Changing a nanobody against a ferritin-like protein, step by step

The target is a ferritin-like domain-containing protein, or possibly one domain of it.

Target sequence: MSNKNEIIKSLQFLVTNLSQAADLHAMQSRIFASQGFSKLAEKYKEHAAEEREFVVKFMDRILDLGGELKLESKEGDKVYKDAVEFIKADFEVSKNGLCEVATFVENAKADYIRMIC

Starting nanobody, numbered sequentially along the chain: QVKLEESGGGSVQAGGSLRLSCAASGHISSLNLMGWFRQVPGKEREGVARIFRGKSFKWYADSVRDRFTISQDNAKNTVYLQMNSLKLEDTAIYYCTLLILDAGGSLTIEEVWGQGTQVTVSS

In silico complex, binder last:
């Protein structure tokens, strides 16, 4: 049913997509830090670090299976200045995060948060 | 001990739609890839769509992009494949697959396959 090559393709898909997610989260962390959102910045710094740890494990398994690592291009995700807009764009993983972030943003921007939380 | 329960296959005329479901039961780590492969008898199996459920990354084969949509219901450990604008060449056995990733130490991988469901598209 399965073969080694299909597992390698799946791991490479994760390497490509998760590496970009880690870079995005690192960039968002520095933007939030520059805006004084220290708690949010630290959360996304930790998130990026965790994602990079998984990427290394996926790369190692590709090599263990006899595969080759590839540096693939992927259209970049948007980088956001506004914390609420970023959390809205960062899918289901961020649902609880969006409610957590609401305490850090201006009241005028919180109307969407009140509807979700 | 993880099991996949597939449903939704059948016959349809070209241009029609079908929706496949795949429900996973048993203990599944939060990091997993779930999706479908398909096989025309006498040909190699090909990937159709995958979703990485930890981050909702979605992949589609070029031949089905814009016609098929993969989605998930995490509360039910279920993924769905909405197949629209079906063509004769979509006729195949569709296998649900699940790749379970455990990264607590060295990465371990468990692969689970469904029994397959026939999709037949007629003119």
């Amino acid at each position: 049913m399965s073969n080694k090559n299909e597992i390698i393709k799946s791991l490479q898909f994760l390497v490509t997509n998760l590496s970009q997610a880690a870079d995005l989260h690192a960039m968002q962390s520095r933007i939030f830090a520059s805006q004084g959102f220290s708690k949010l910045a630290e959360k996304y710094k930790e998130h990026a670090a965790e994602e990079r740890e998984f990427v290394v494990k996926f790369m190692d398994r590709i090599l263990d299976l006899g595969g080759e690592l590839k540096l693939e291009s992927k259209e970049g995700d948007k980088v956001y200045k506004d914390a609420v807009e970023f959390i809205k764009a960062d899918f289901e993983v961020s649902k609880n995060g969006l409610c957590e972030v609401a305490t850090f943003v201006e009241n005028a921007k919180a109307d969407y948060i009140r509807m979700i939380c | 001990q993880v099991k996949l329960e597939e449903s939704g296959g059948g016959s349809v005329q070209a241009g029609g739609s079908l929706r496949l479901s795949c429900a996973a039961s048993g203990h599944i780590s939060s990091l997993n890839l779930m999706g479908w492969f398909r096989q025309v008898p006498g040909k190699e199996r090909e990937g159709v769509a995958r979703i990485f459920r930890g981050k909702s990354f979605k992949w589609y084969a070029d031949s089905v992009r814009d016609r098929f949509t993969i989605s998930q219901d995490n509360a039910k450990n279920t993924v769905y494949l909405q197949m629209n604008s079906l063509k004769l060449e979509d006729t195949a056995i569709y296998y649900c697959t699940l790749l379970i990733l455990d990264a607590g130490g060295s990465l371990t991988i468990e692969e689970v396959w469904g029994q397959g469901t026939q999709v037949t598209v007629s003119s």

Every structure and binding effect here is a computed prediction, and nothing has been measured.

The first step is Leu101→Ile in the nanobody's CDR3, where the leucine rests against target Phe58. Predicted binding is weaker, so the starting design remains the template, the best design so far on which each step is made. The model cannot place the variant reliably. Isoleucine is just as hydrophobic but branches closer to the backbone, which suggests that shape matters here.

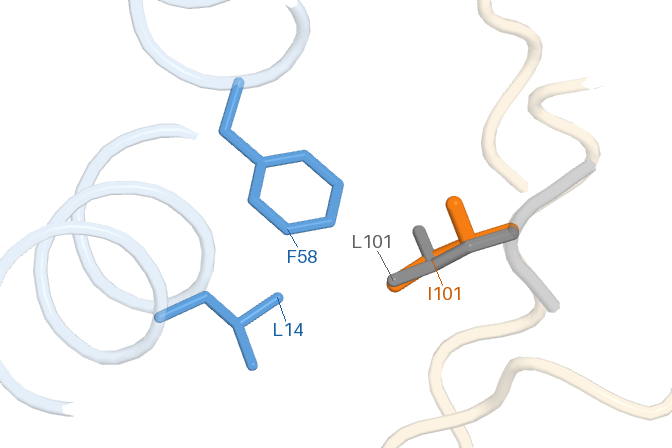
Leu101→Ile near target Leu14 and Phe58, with the old side chain gray, the new one orange and target residues blue. Dashes in these pictures mark polar contacts in a single prediction; a bond that most other predictions lack is treated as absent in the text.

Next come Phe52→Trp in CDR2 and Leu107→Tyr in CDR3. Phe52 touches target Leu14, while Leu107 lies against target Phe58 and Arg61. Computed binding goes down, and both are dropped. No dependable pose emerges. The larger side chains may crowd the target's helices, though either could be responsible.

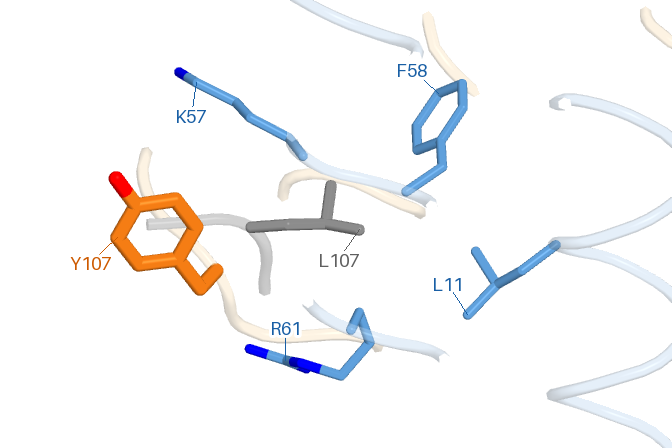
Leu107→Tyr overlaid on the template's pose, near target Leu11, Lys57, Phe58 and Arg61.

Arg50→Ala changes a CDR2 residue that forms a salt bridge with target Glu6. By the model, this variant is less likely to bind, and the arginine stays. The pose becomes uncertain. Alanine has neither the reach nor the charge to pair with Glu6, so that bridge probably helps anchor the nanobody.

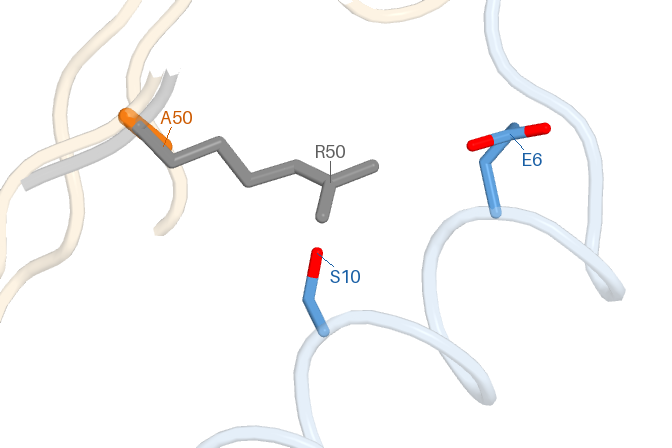
Arg50→Ala overlaid on the template's pose, beside target Glu6 and Ser10.

The following step pairs Leu33→Pro in CDR1 with Leu99→Phe in CDR3. Leu33 sits on target Phe13 and Leu14, and Leu99 only grazes target Ser10. Predicted binding is much weaker, and neither is kept. The model finds no convincing placement. Proline could distort the backbone while removing hydrophobic contact, and phenylalanine could be too bulky, but their effects cannot be separated.

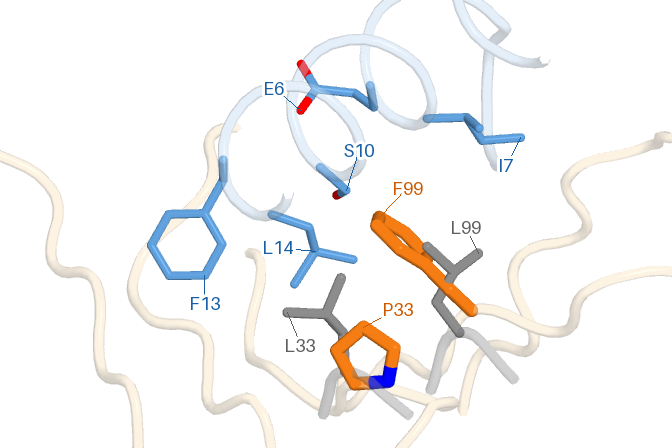
Leu33→Pro and Leu99→Phe overlaid on the template's pose, with target Ile7, Ser10, Phe13 and Leu14.

Gly54→Glu adds a side chain in CDR2, where the glycine just brushes target Val93. The modelled interface improves, and this variant becomes the template. The glutamate makes only glancing contact with Val93 and Ser94 in the target, too little to explain the gain. Replacing a flexible glycine may steady the loop.

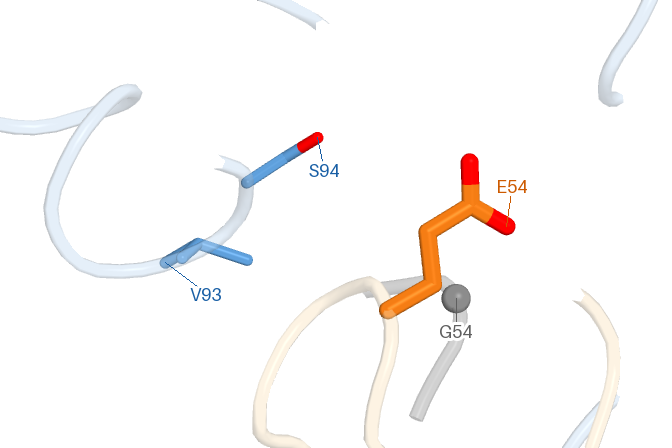
Gly54→Glu beside target Val93 and Ser94.

Arg50→Asn and Lys55→Val both lie in CDR2. In the template, Arg50 pairs with target Glu6 and hydrogen-bonds to Ser10, while Lys55 touches target Leu18, Glu51 and Val93 and forms a salt bridge with Glu51. Computed binding goes down sharply, and the pair is discarded. There is no trustworthy pose to inspect. Neither replacement can form a salt bridge, and the earlier alanine result makes the loss of Arg50 a likely contributor.

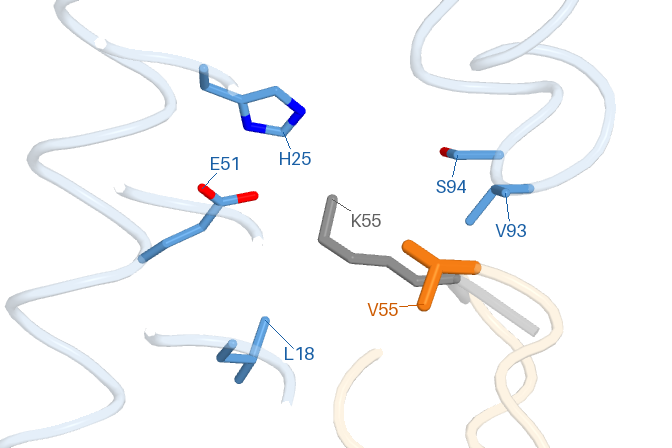
Lys55→Val overlaid on the template's pose, near target Leu18, Glu51 and Val93.

Arg53→Thr in CDR2 comes with Ala103→Val in CDR3. Arg53 has no consistent contact with the target, whereas Ala103 touches target Phe54 and makes a backbone hydrogen bond to Lys57. Predicted binding is stronger, and both join the template. Thr53 also stays clear of the target. Val103 keeps the hydrogen bond and now nestles against Phe54, Lys57 and Phe58. Fuller coverage of this aromatic patch is a plausible reason, although the valine is never tested alone.

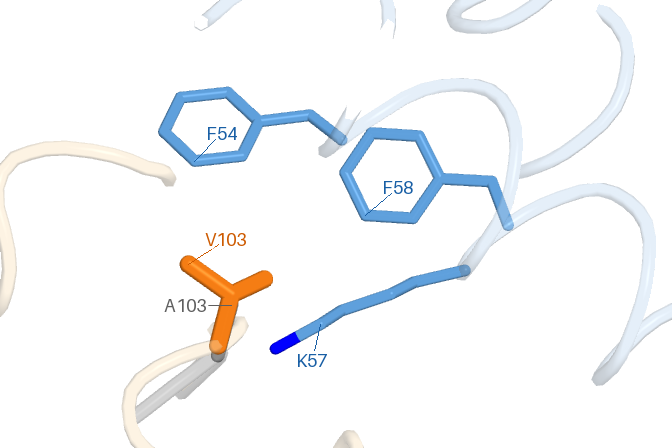
Ala103→Val against target Phe54, Lys57 and Phe58.

Another step combines Ser30→Arg in CDR1 with Lys55→Arg in CDR2. Ser30 makes no lasting contact, and Lys55 touches target Leu18 and pairs with Glu51. Computed binding goes up, so both are carried forward. Arg30 forms a new salt bridge with target Glu50, and Arg55 pairs with target Asp90 instead of Glu51. Long, positive side chains suit these acidic residues, though this step cannot divide the credit.

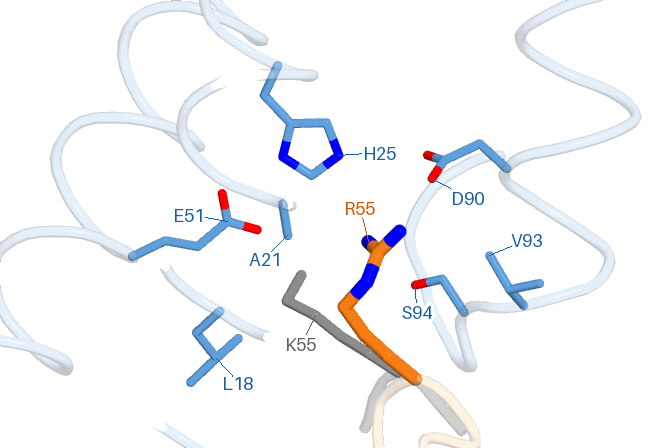
Lys55→Arg among target Leu18, Glu51, Asp90 and Val93.

Thr53→Asp puts a negative charge at a CDR2 position with no regular target partner. Predicted binding is reduced, and threonine stays. The aspartate finds no partner either, while the nanobody's Arg30 gains contact with target Phe54 and its Arg55 with target Ala21. These contacts do not account for the decline.

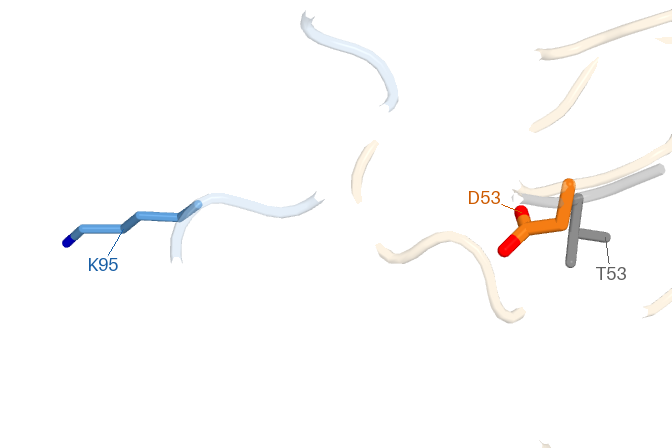
Thr53→Asp with target Lys95.

Arg50→Tyr is then tried with Trp59→Asn, both in CDR2. Arg50 holds target Glu6 and Ser10, and Trp59 lies on target Phe13. The modelled interface deteriorates badly, and the template stands. The nanobody shifts position, with both new residues touching Phe13. Tyrosine cannot replace the charge pairing and asparagine offers far less surface than tryptophan, so both may contribute.

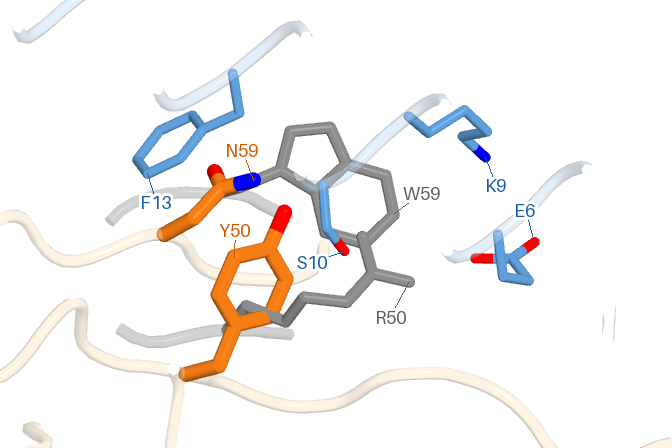
Arg50→Tyr and Trp59→Asn near target Glu6, Lys9, Ser10 and Phe13.

Arg55→Ser shortens the CDR2 residue that pairs with target Asp90. Predicted binding is essentially unchanged, and the template keeps its arginine. Serine loses the salt bridge and merely skims target Val93. That bridge appears dispensable, a reminder that a modelled contact need not contribute much.

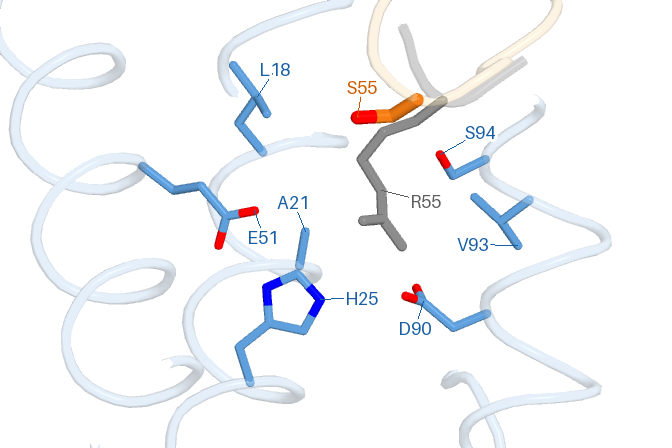
Arg55→Ser near target Glu51, Asp90 and Val93.

Arg30→Thr replaces the CDR1 residue that pairs with target Glu50. Computed binding goes down, so Arg30 is retained. Threonine has no stable target contact, and a new contact between the nanobody's Leu101 and target Leu14 does not compensate. Together with the serine result at position 55, this points to Arg30 as the more useful of the arginines added together.

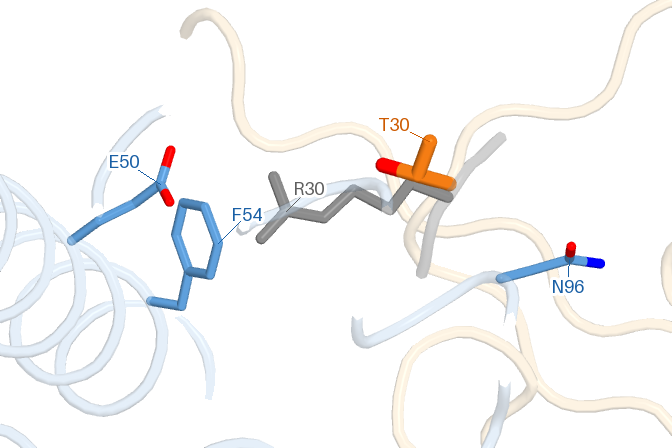
Arg30→Thr near target Glu50, Phe54 and Asn96.

Phe57→Glu in CDR2 is combined with Leu101→Gln in CDR3. Phe57 covers target Phe13, Asn17 and Leu18, and Leu101 meets target Phe58. The variant is far less likely to bind, by the model, and is set aside. Glu57 still touches Phe13 and Asn17 and pairs with target Lys74, but it loses Leu18 and sits near the like charge of target Asp77. The nanobody's Glu54 similarly approaches target Glu51. Gln101 loses steady contact, Val103 leaves Phe58, and the backbone hydrogen bonds from Val103 and Gly105 to target Lys57 disappear. Polar side chains seem ill-suited to these largely hydrophobic patches, even with a new salt bridge.

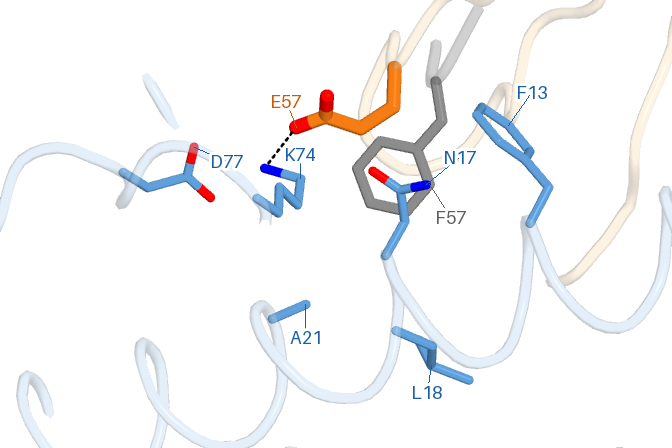
Phe57→Glu among target Phe13, Asn17, Leu18, Lys74 and Asp77.

Ser29→Pro alters a CDR1 residue that has no persistent contact with the target. Computed binding stays about level, and the change is not adopted. Proline makes no contact either, though the nanobody's Ile109 picks up target Ile7. The loop apparently tolerates a stiffer backbone here.

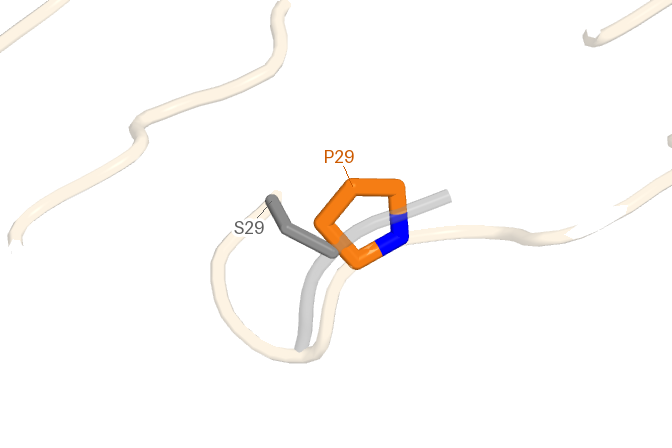
Ser29→Pro, with no target residue close enough to be drawn.

Glu54→Ala and Phe57→Gly trim side chains in CDR2. Glu54 lightly touches target Val93, Ser94 and Asn96, while Phe57 spans target Phe13, Asn17 and Leu18. Predicted binding is weaker, and neither is kept. Ala54 brushes target Phe91 and Glu92, and Gly57 scarcely reaches Phe13 and Asn17. The nanobody's Phe52 gains contact with those last two, but Arg30 loses its bridge to target Glu50. The missing ring and bridge are likely causes, though the alanine may share the blame.

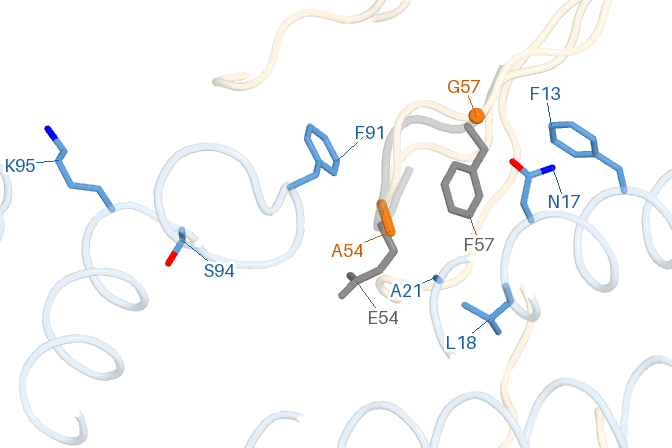
Glu54→Ala and Phe57→Gly with target Phe13, Asn17, Leu18, Phe91 and Ser94.

Gly105→Glu changes a CDR3 residue whose backbone hydrogen-bonds to target Lys57. The modelled interface is about as good as before, and glycine stays. Glu105 keeps that bond without forming a salt bridge, while the neighboring backbone bond to Lys57 moves from Val103 to Gly104. The nanobody's Ser56 also gains contact with target Val93. Position 105 seems to work through its backbone, which would explain why the side chain matters little.

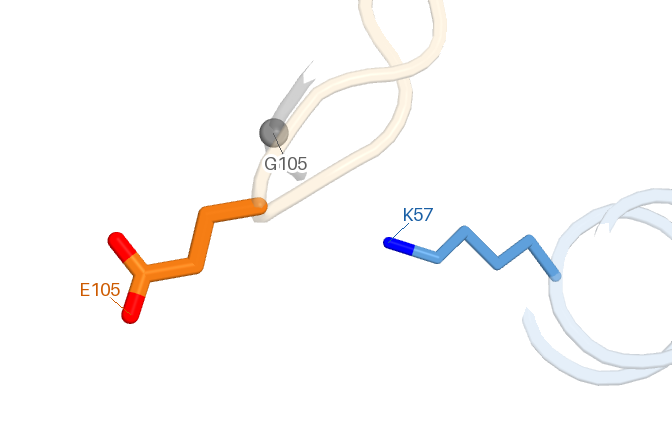
Gly105→Glu beside target Lys57.

Leu99→Lys puts a charge in CDR3 where the leucine now touches target Ile7. Predicted binding holds roughly steady, so the template is unaltered. Lysine hydrogen-bonds to target Ser2 and rests against Ser10. Meanwhile the nanobody's Arg50 loses its hydrogen bond to Ser10 and gains contact with target Phe13. The gains and losses may simply cancel.

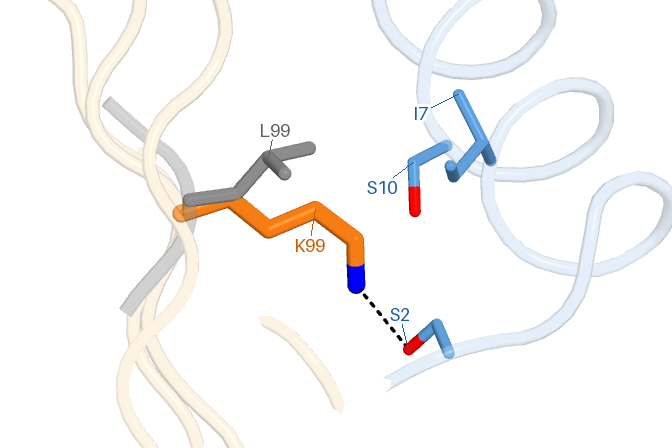
Leu99→Lys near target Ser2, Ile7 and Ser10.

Glu54→Tyr places a ring in CDR2, where the glutamate skirts target Val93, Ser94 and Asn96. By the model, the variant is about equally likely to bind, and Glu54 remains. Tyr54 makes a backbone-to-backbone hydrogen bond with target Lys95, while the nanobody's Ser56 gains target Val93 and Val103 loses target Phe58. Since tyrosine does as well, the earlier gain over glycine probably does not depend on negative charge.

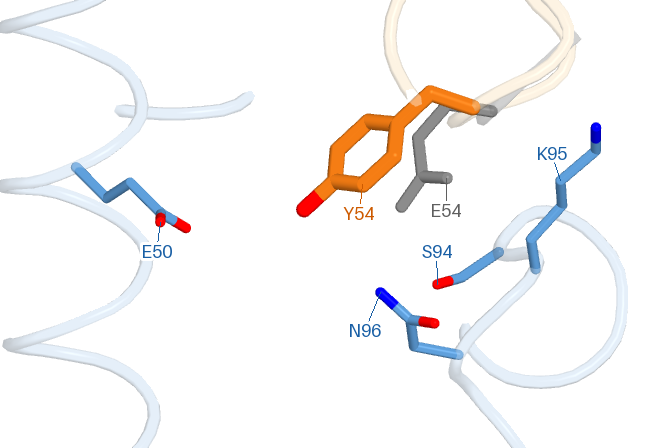
Glu54→Tyr near target Ser94, Lys95 and Asn96.

Ile109→Phe and Glu111→Gly both fall in CDR3. Ile109 contacts target Leu11, and Glu111 lies against target Met1 and Ser2, hydrogen-bonding to Ser2's side chain and backbone. Predicted binding is greatly reduced, and both are dropped. Phe109 touches target Ile7 instead, and Gly111 has no steady contact. The nanobody's Leu107 also loses its backbone hydrogen bond to target Arg61, and Trp113 leaves Met1. The hold on the target's N-terminal end appears to loosen, through either change or both.

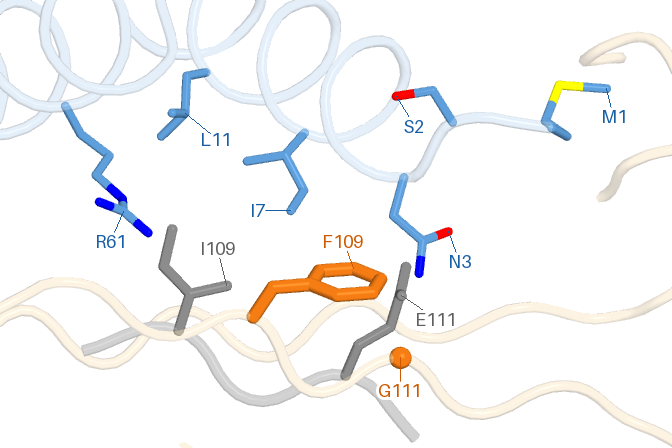
Ile109→Phe and Glu111→Gly with target Met1, Ser2, Ile7, Leu11 and Arg61.

The best design carries Ser30→Arg, Arg53→Thr, Gly54→Glu, Lys55→Arg and Ala103→Val. Its predicted binding is much stronger than the starting design's, although the model is only moderately confident of the interface.

Final sequence: QVKLEESGGGSVQAGGSLRLSCAASGHISRLNLMGWFRQVPGKEREGVARIFTERSFKWYADSVRDRFTISQDNAKNTVYLQMNSLKLEDTAIYYCTLLILDVGGSLTIEEVWGQGTQVTVSS

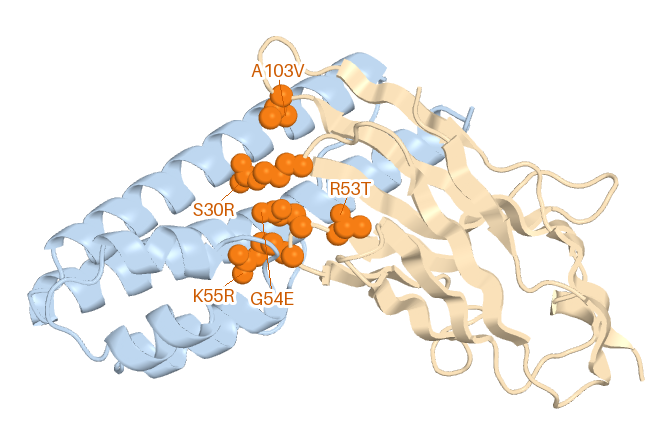
The whole final complex, with the target pale blue, the nanobody pale orange and side chains that differ from the start as orange spheres.

For this target, the predictions favor well-fitted hydrophobic side chains on the helices. Nanobody Leu33, Phe52, Phe57 and Trp59 cover the patch around target Phe13, Leu14 and Leu18, while Leu31, Leu101, Val103 and Leu107 cover target Phe54 and Phe58. Around that core, the model prefers arginine at nanobody positions 50 and 30, reaching target Glu6 and Glu50 respectively. It also favors keeping CDR3's backbone hydrogen bonds to target Lys57 and Arg61, with Ile109 on target Leu11 and Glu111 at target Ser2.

Nanobody positions 29, 55, 99 and 105 tolerate the single changes tried, and position 54 does better in the model with glutamate or tyrosine than with glycine. The predictions argue against replacing Arg50 or Arg30, and against isoleucine at 101 or aspartate at 53. They also discourage making the hydrophobic core polar, stripping its side chains or crowding it with larger rings, though that evidence comes from paired changes.